Researcher: The target is the phage tail assembly chaperone protein, TAC, from the Terrabacteria group.

Target sequence: MINDIRPKTITINLDRERHLKFDLNAFAELEEIYGDFETAMNEMTKGSIKAVRAILWAGLVHEDDSLTIKQVGSMTDMSNISYVVETISKAISEAMPKVDEKNA

Starting nanobody, numbered sequentially along the chain: QVQLVESGGGLVQAGGSLRLSCAASGRTAGIFMMGWFRQAQGKEREFVATIGLFGGTTYYTNSVKGRFTISRDDATNTVYLQMNSLKPEDTAIYYCAAARRLDKDRASDPDLYDYWGQGTQVTVSS

In silico complex, binder last:
């Protein structure tokens, strides 16, 4: 009946080992910046680097709310951006699509 | 819904070149991987090549390495396959595929891909 009260996180190695979680607060931050989550996703999958750093930041703030988007951006570069995007994809998959599909 | 529209197929002589393109339209937010599969008559569908966002996650099946180049324009969700030094064994229907997940360990797995085009015929004559 009750879902696991400790939601799954996805490990991401940046400046140090950190843990991504897209909870309701993460979605709320992205709604504040982009209006809704789908718009943030659309910008990232169209190749927007600004969207990549904002989404990455939103997934990290649960563990470290002192981070700024600019600081998070300094933890990635062209050599690891593919890894960052892959890890974001995994973390979002854990948070969203399965729950929505079951409501259909 | 996502629609994938392929173009660029046709008839070409062995040693020739073709460039396939595939544009995704509709609700394309969250498409992380785009790629190509092919199916020769009487054969199982097989993986050809795939590419992720920012061009970082690219894979080719061994038989096309060095001859085919996949590329992607993320802004338009369009993937291209430049096919050089074509051989008769490259004859097949080429299918564009797209996935809402980026998973390099499953990049050649057709079950990763959520959307498929209707295919474009490539025929390489000897």
């Amino acid at each position: 009946m009750i879902n696991d009260i400790r939601p799954k996180t996805i490990t991401i190695n940046l400046d140090r080992e950190r843990h991504l979680k897209f909870d309701l607060n993460a979605f709320a931050e992205l709604e504040e910046i982009y209006g809704d989550f789908e718009t943030a996703m659309n910008e990232m999958t169209k190749g927007s680097i600004k969207a990549v750093r904002a989404i990455l930041w939103a997934g990290l703030v649960h563990e470290d709310d002192s981070l700024t988007i600019k600081q998070v951006g300094s933890m990635t570069d062209m050599s690891n951006i593919s890894y960052v995007v892959e890890t974001i994809s995994k973390a979002i998959s854990e948070a969203m699509p399965k729950v929505d599909e079951k409501n259909a | 819904q996502v629609q994938l529209v392929e173009s660029g197929g046709g008839l070409v002589q062995a040693g020739g070149s073709l460039r396939l393109s595939c544009a995704a339209s509709g609700r394309t937010a969250g498409i992380f991987m785009m790629g190509w599969f092919r199916q020769a008559q009487g054969k199982e569908r097989e993986f050809v090549a795939t590419i992720g966002l920012f061009g970082g996650t690219t894979y080719y099946t061994n038989s096309v390495k060095g001859r085919f180049t996949i590329s992607r324009d993320d802004a338009t969700n369009t993937v291209y396959l430049q096919m050089n030094s074509l051989k008769p064994e490259d004859t097949a229907i080429y299918y564009c595929a797209a996935a809402r997940r980026l998973d390099k360990d499953r990049a050649s797995d057709p079950d990763l891909y959520d959307y498929w085009g209707q295919g474009t015929q490539v025929t390489v004559s000897s």

Modeller: All the structures and binding effects here come from computation rather than measurement.

Researcher: What does R101→V, in the binder's CDR3, do?

Modeller: It is predicted to strengthen binding. Arginine and valine both only graze the target's S89 and S93, so the contacts don't explain the gain. This mutant becomes the reference, the design on which further edits are made and judged.

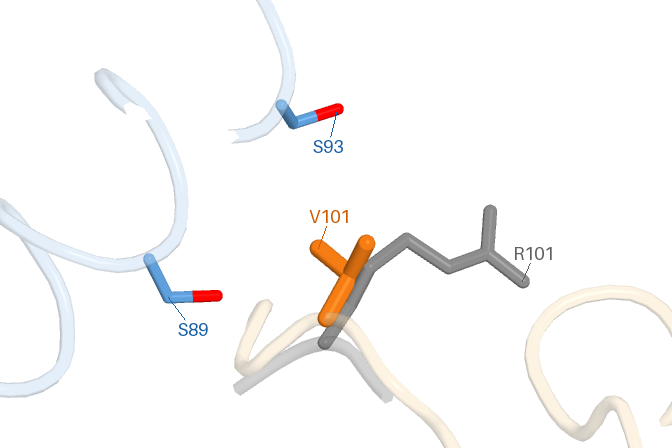
R101→V beside target S89 and S93, with the old side chain gray, the new one orange and target residues blue. Throughout, dashed lines are the polar contacts of just the one model drawn; some don't hold up in repeat predictions, and the text doesn't count them.

Researcher: And V101→D at the same position?

Modeller: That is expected to hurt. Aspartate forms a salt bridge with target K98, and CDR2 gains contacts, but binder L102 loses its backbone hydrogen bond to target S89. The new charge pair may not repay that loss and the cost of stripping water from a carboxylate. Valine stays.

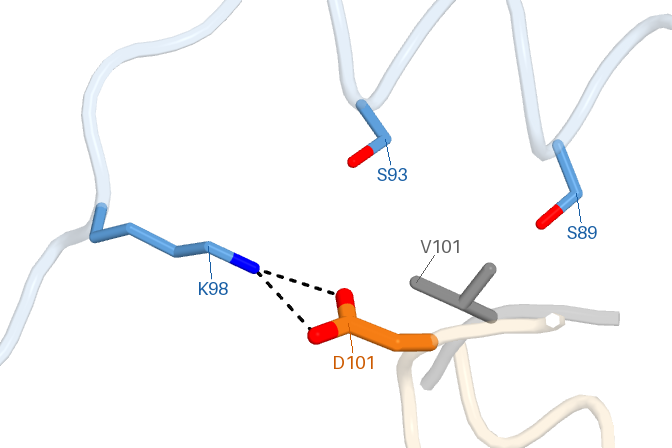
V101→D with target S89, S93 and K98.

Researcher: What about G30→F in CDR1 with L53→F in CDR2?

Modeller: Together they are predicted to strengthen binding, and both enter the reference. Glycine's backbone hydrogen bond to target T45 gives way to a ring lying against target F37, E38, M41, I92 and M96. At binder position 53, leucine rests on target T45 and V85, whereas phenylalanine only brushes T45 and K46. The pose shifts, and binder R72 and R100 gain hydrogen bonds to the target backbone at T45 and P97, respectively. Covering a largely hydrophobic patch with F30 looks favorable, but this mutant cannot divide the credit.

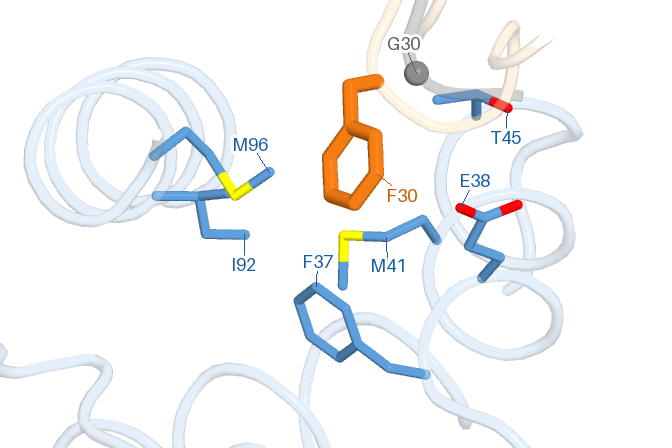
G30→F with target F37, E38, M41, T45, I92 and M96.

Researcher: How does F30→L fare alongside R100→S in CDR3?

Modeller: Binding is predicted to weaken, so neither is kept. Leucine still meets target F37, M41 and M96 but misses E38 and I92. Serine gives up arginine's hydrogen bond to target P97 and its contact with V99, only skimming S89 and S93. Both replacements have less reach, and either could be responsible.

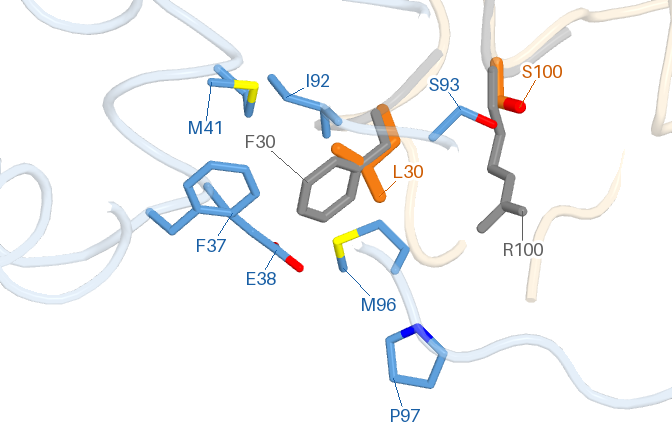
F30→L and R100→S with target F37, E38, M41, I92, S93, M96 and P97.

Researcher: What happens with F32→M in CDR1 and K104→S in CDR3?

Modeller: The pair is expected to help, and this mutant is the new reference. Methionine sits against target M44, T45 and S89, as phenylalanine does. Serine makes a hydrogen bond to target E86, which lysine hardly reaches despite its opposite charge. The gain could reflect that bond, an easier fit for flexible methionine, or both.

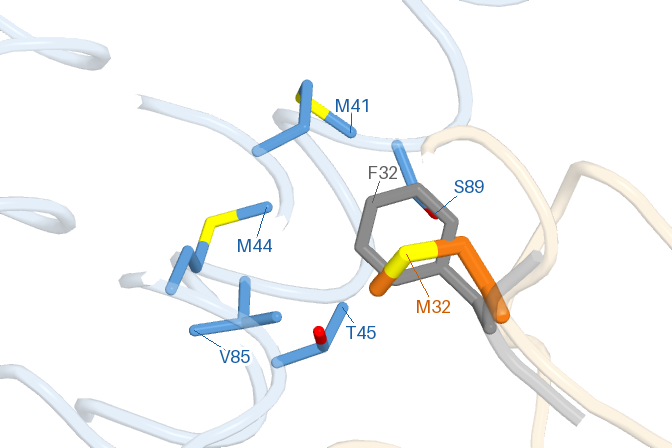
F32→M with target M41, M44, T45, V85 and S89.

Researcher: And L102→Y with D103→K, both in CDR3?

Modeller: They are predicted to weaken binding, and the reference stands. Tyrosine keeps the backbone hydrogen bond to target S89 and adds contact with V85. Lysine trades aspartate's salt bridge with target K90 for one with E86, removing a close pairing of like charges. However, binder S104 loses its bond to E86, while binder V101 and D114 lose contact with target K90 and V99. Those losses may outweigh the improved charge match.

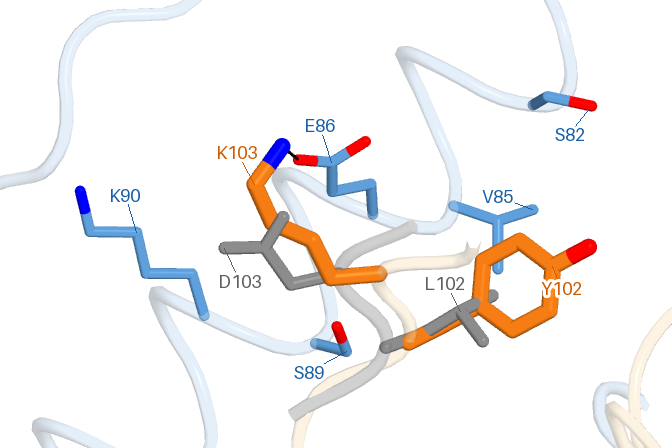
L102→Y and D103→K with target S82, V85, E86, S89 and K90.

Researcher: What does A29→V do in CDR1?

Modeller: It is expected to hurt. Alanine touches target E38, and valine extends that to M41 and N42, so lost contacts are not the explanation. Perhaps a branched side chain fits awkwardly against this helix. Alanine stays.

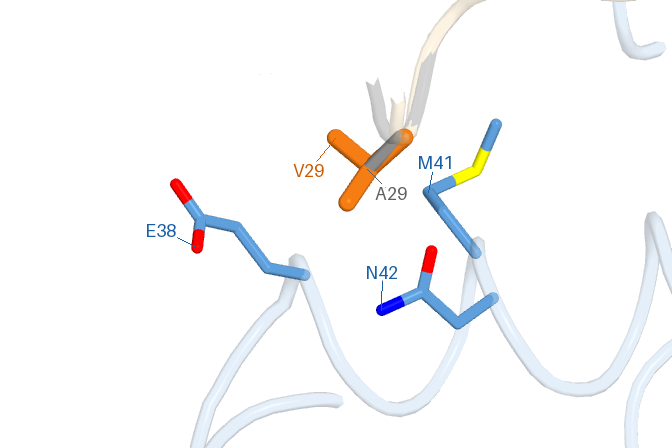
A29→V with target E38, M41 and N42.

Researcher: How about F53→L and F54→L in CDR2?

Modeller: This mutant is predicted to weaken binding, so both rings remain. L53 keeps target T45 and adds V85, but L54 holds only G47 and I81, letting go of V52 and V85. The pose shifts: despite new contacts elsewhere, binder F30 leaves target I92 and M96, and binder R100 loses its bond to target P97. The cost seems to spread beyond the edited loop.

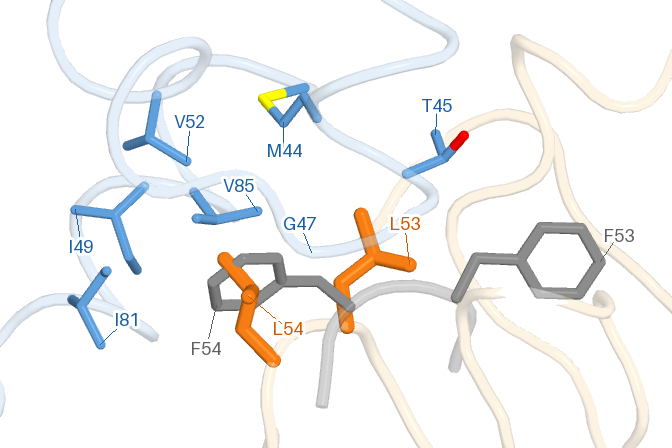
F53→L and F54→L with target M44, T45, G47, I49, V52, I81 and V85.

Researcher: What comes of V101→Q with D103→H?

Modeller: These CDR3 edits are expected to hurt and are dropped. Glutamine keeps valine's contact with target K90 and adds S93. Histidine loses aspartate's salt bridge to K90 and only grazes E86. That missing bridge is a plausible cause, although the effect of glutamine isn't separated out.

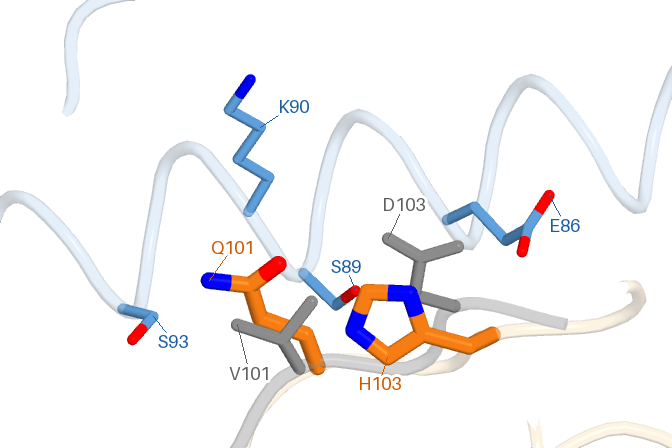
V101→Q and D103→H with target E86, S89, K90 and S93.

Researcher: And R27→Q in CDR1 with D111→E in CDR3?

Modeller: Predicted binding is about the same, and the reference is unchanged. Glutamine replaces arginine's salt bridge to target E38 with a faint contact. Aspartate only brushes target K102, and glutamate finds no lasting partner. The bridge appears dispensable, perhaps because water competes well for those charges.

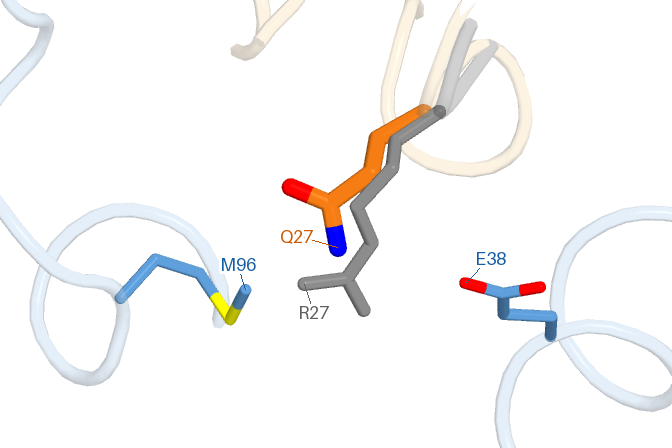
R27→Q with target E38 and M96.

Researcher: What about F54→Y in CDR2 with Y113→R in CDR3?

Modeller: They are expected to make little difference, and neither is adopted. Tyrosine still lies against target G47, I81 and V85, though not V52, suggesting that another aromatic ring can serve here. Binder position 113 makes no steady contact with either side chain.

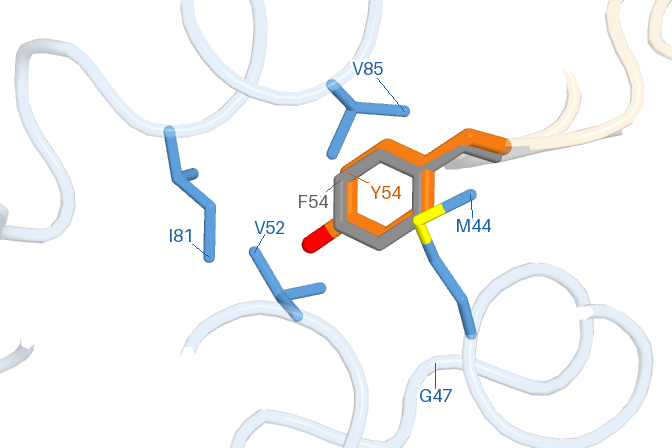
F54→Y with target M44, G47, V52, I81 and V85.

Researcher: Then F54→G, paired with D114→S in CDR3?

Modeller: That combination is predicted to weaken binding and is set aside. Glycine makes a backbone hydrogen bond with target T45 but gives up the ring's hold on G47, V52, I81 and V85. Serine loses aspartate's contact with target V99. The pose also shifts, separating binder F30, R100 and Y115 from target I92, P97 and V99, respectively. Lost nonpolar contact at either edited site could contribute.

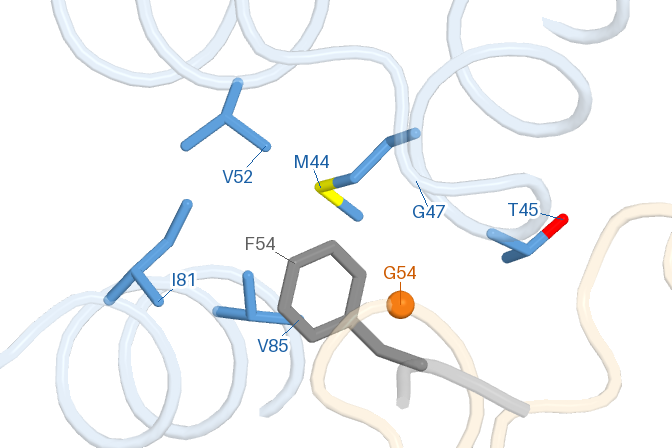
F54→G with target M44, T45, G47, V52, I81 and V85.

Researcher: How do A29→S and L102→P fare?

Modeller: They are expected to hurt, so the reference holds. Serine touches target E38 just as alanine does. Proline stays against target E86 but loses the backbone hydrogen bond to S89, possibly because it lacks an amide hydrogen or constrains the loop. Binder M32 also leaves S89, and binder R100 and D103 lose their bonds to target P97 and K90. The chemistry points toward proline, without clearing serine.

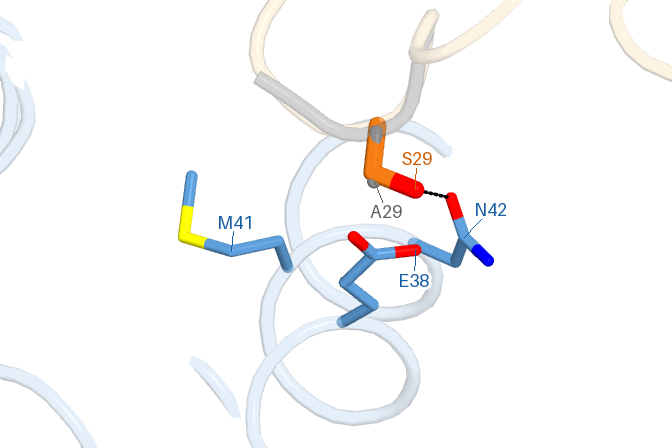
A29→S with target E38, M41 and N42.

Researcher: What if A29→V comes with Y115→T in CDR3?

Modeller: Binding is predicted to weaken greatly, and neither edit is kept. Valine here touches only target E38, like alanine. Threonine loses tyrosine's contact with target V99, and binder D114 comes away from V99 too. Since A29→V alone costs less, the extra penalty suggests that Y115 helps secure this target loop.

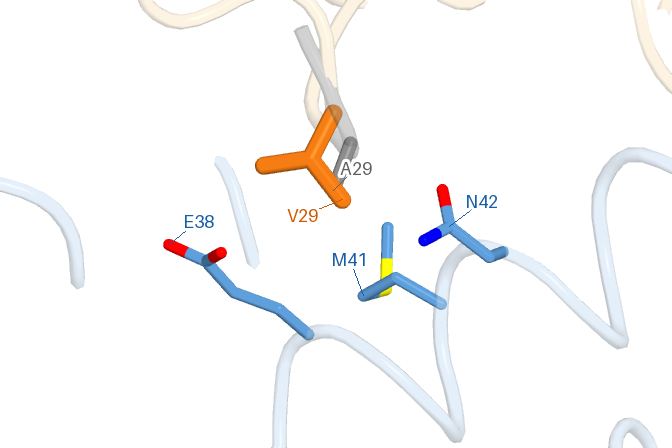
A29→V with target E38, M41 and N42.

Researcher: And F53→L by itself?

Modeller: It is expected to hurt, so phenylalanine stays. Leucine keeps target T45 and adds V85, but the pose shifts again. Binder A29 and D74 gain contacts, while binder F30 loses target I92 and M96, and binder R100 loses its bond to target P97. This isolates a benefit of F53, which seems to lie in positioning the other loops.

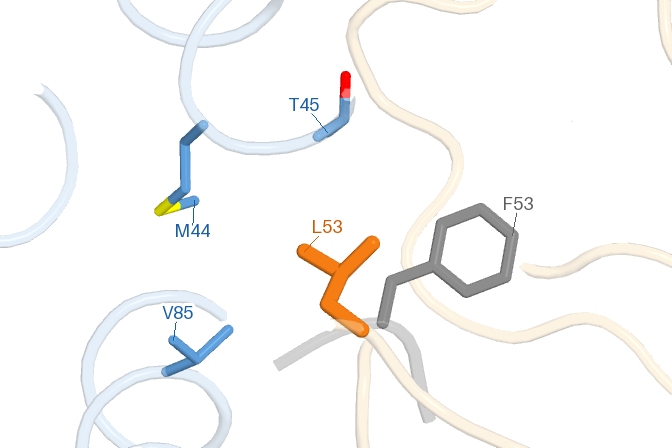
F53→L with target M44, T45 and V85, the old binder laid onto the new pose.

Researcher: What does Y113→P do in CDR3?

Modeller: It is predicted to leave binding essentially unchanged. Neither residue has a lasting contact with the target, which may be why both proline and the earlier arginine are tolerated. The reference keeps tyrosine.

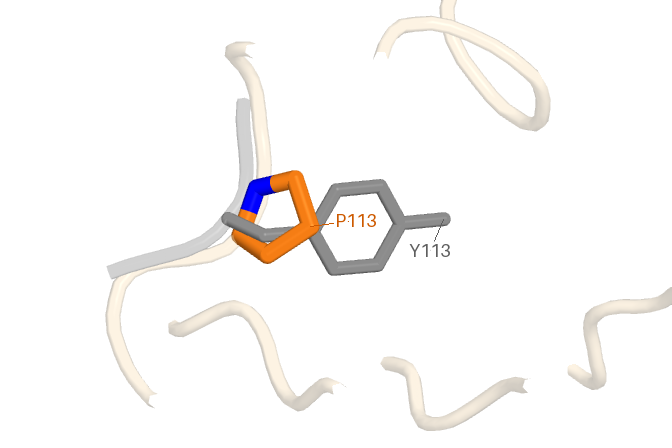
Y113→P, with no target residue close enough to be drawn.

Researcher: How about M32→I in CDR1 with L102→Y in CDR3?

Modeller: The pair is expected to hurt badly and is not adopted. Isoleucine retains target S89 but loses M44 and T45. Tyrosine preserves leucine's contact with target E86 and backbone bond to S89, while binder D114 leaves target V99. Short, branched isoleucine may lack the reach of methionine or phenylalanine. Still, both mutants carrying Y102 fare worse, so tyrosine may share the blame.

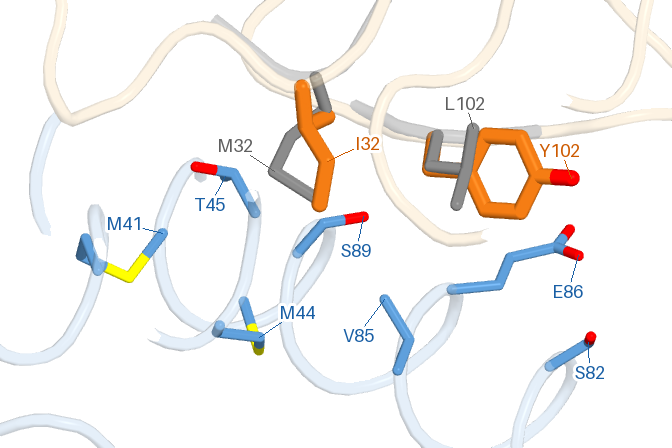
M32→I and L102→Y with target M41, M44, T45, S82, V85, E86 and S89.

Researcher: Which design comes out best overall?

Modeller: The reference carrying G30→F, F32→M, L53→F, R101→V and K104→S. It is predicted to bind far better than the starting nanobody, and its interface is modelled with confidence.

Final sequence: QVQLVESGGGLVQAGGSLRLSCAASGRTAFIMMMGWFRQAQGKEREFVATIGFFGGTTYYTNSVKGRFTISRDDATNTVYLQMNSLKPEDTAIYYCAAARVLDSDRASDPDLYDYWGQGTQVTVSS

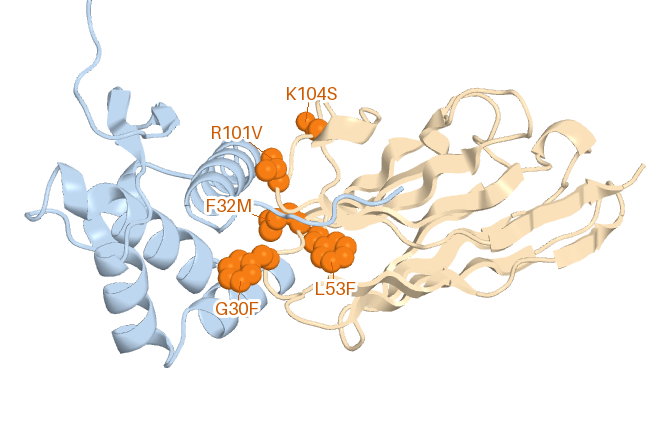
The whole final complex, with the target pale blue, the binder pale orange and side chains that differ from the start as orange spheres.

Researcher: So what does this target want from a binder?

Modeller: The predictions favor large hydrophobic side chains in CDR1 and CDR2. Binder F30 covers the patch around target F37, M41, I92 and M96, and a long side chain at 32 reaches M44 and T45. F53 appears to set the pose, while an aromatic ring at 54 covers target G47, I81 and V85.

In CDR3 they favor valine at 101, leucine at 102 with its backbone bonded to target S89, aspartate at 103 paired with target K90, and serine at 104 bonded to target E86. Binder R100, D114 and Y115 hold the target loop at P97 and V99. Many of these preferences rest on paired edits and are less certain than those at 53 and 101. Binder positions 27, 111 and 113 appear tolerant of the changes tried.

The predictions disfavor valine at 29, leucine at 53 and arginine or aspartate at 101. More tentatively, they argue against isoleucine at 32, proline or tyrosine at 102, and removing the rings at 30, 54 or 115. An added contact or salt bridge is not expected to help when it comes at the expense of the surrounding interface.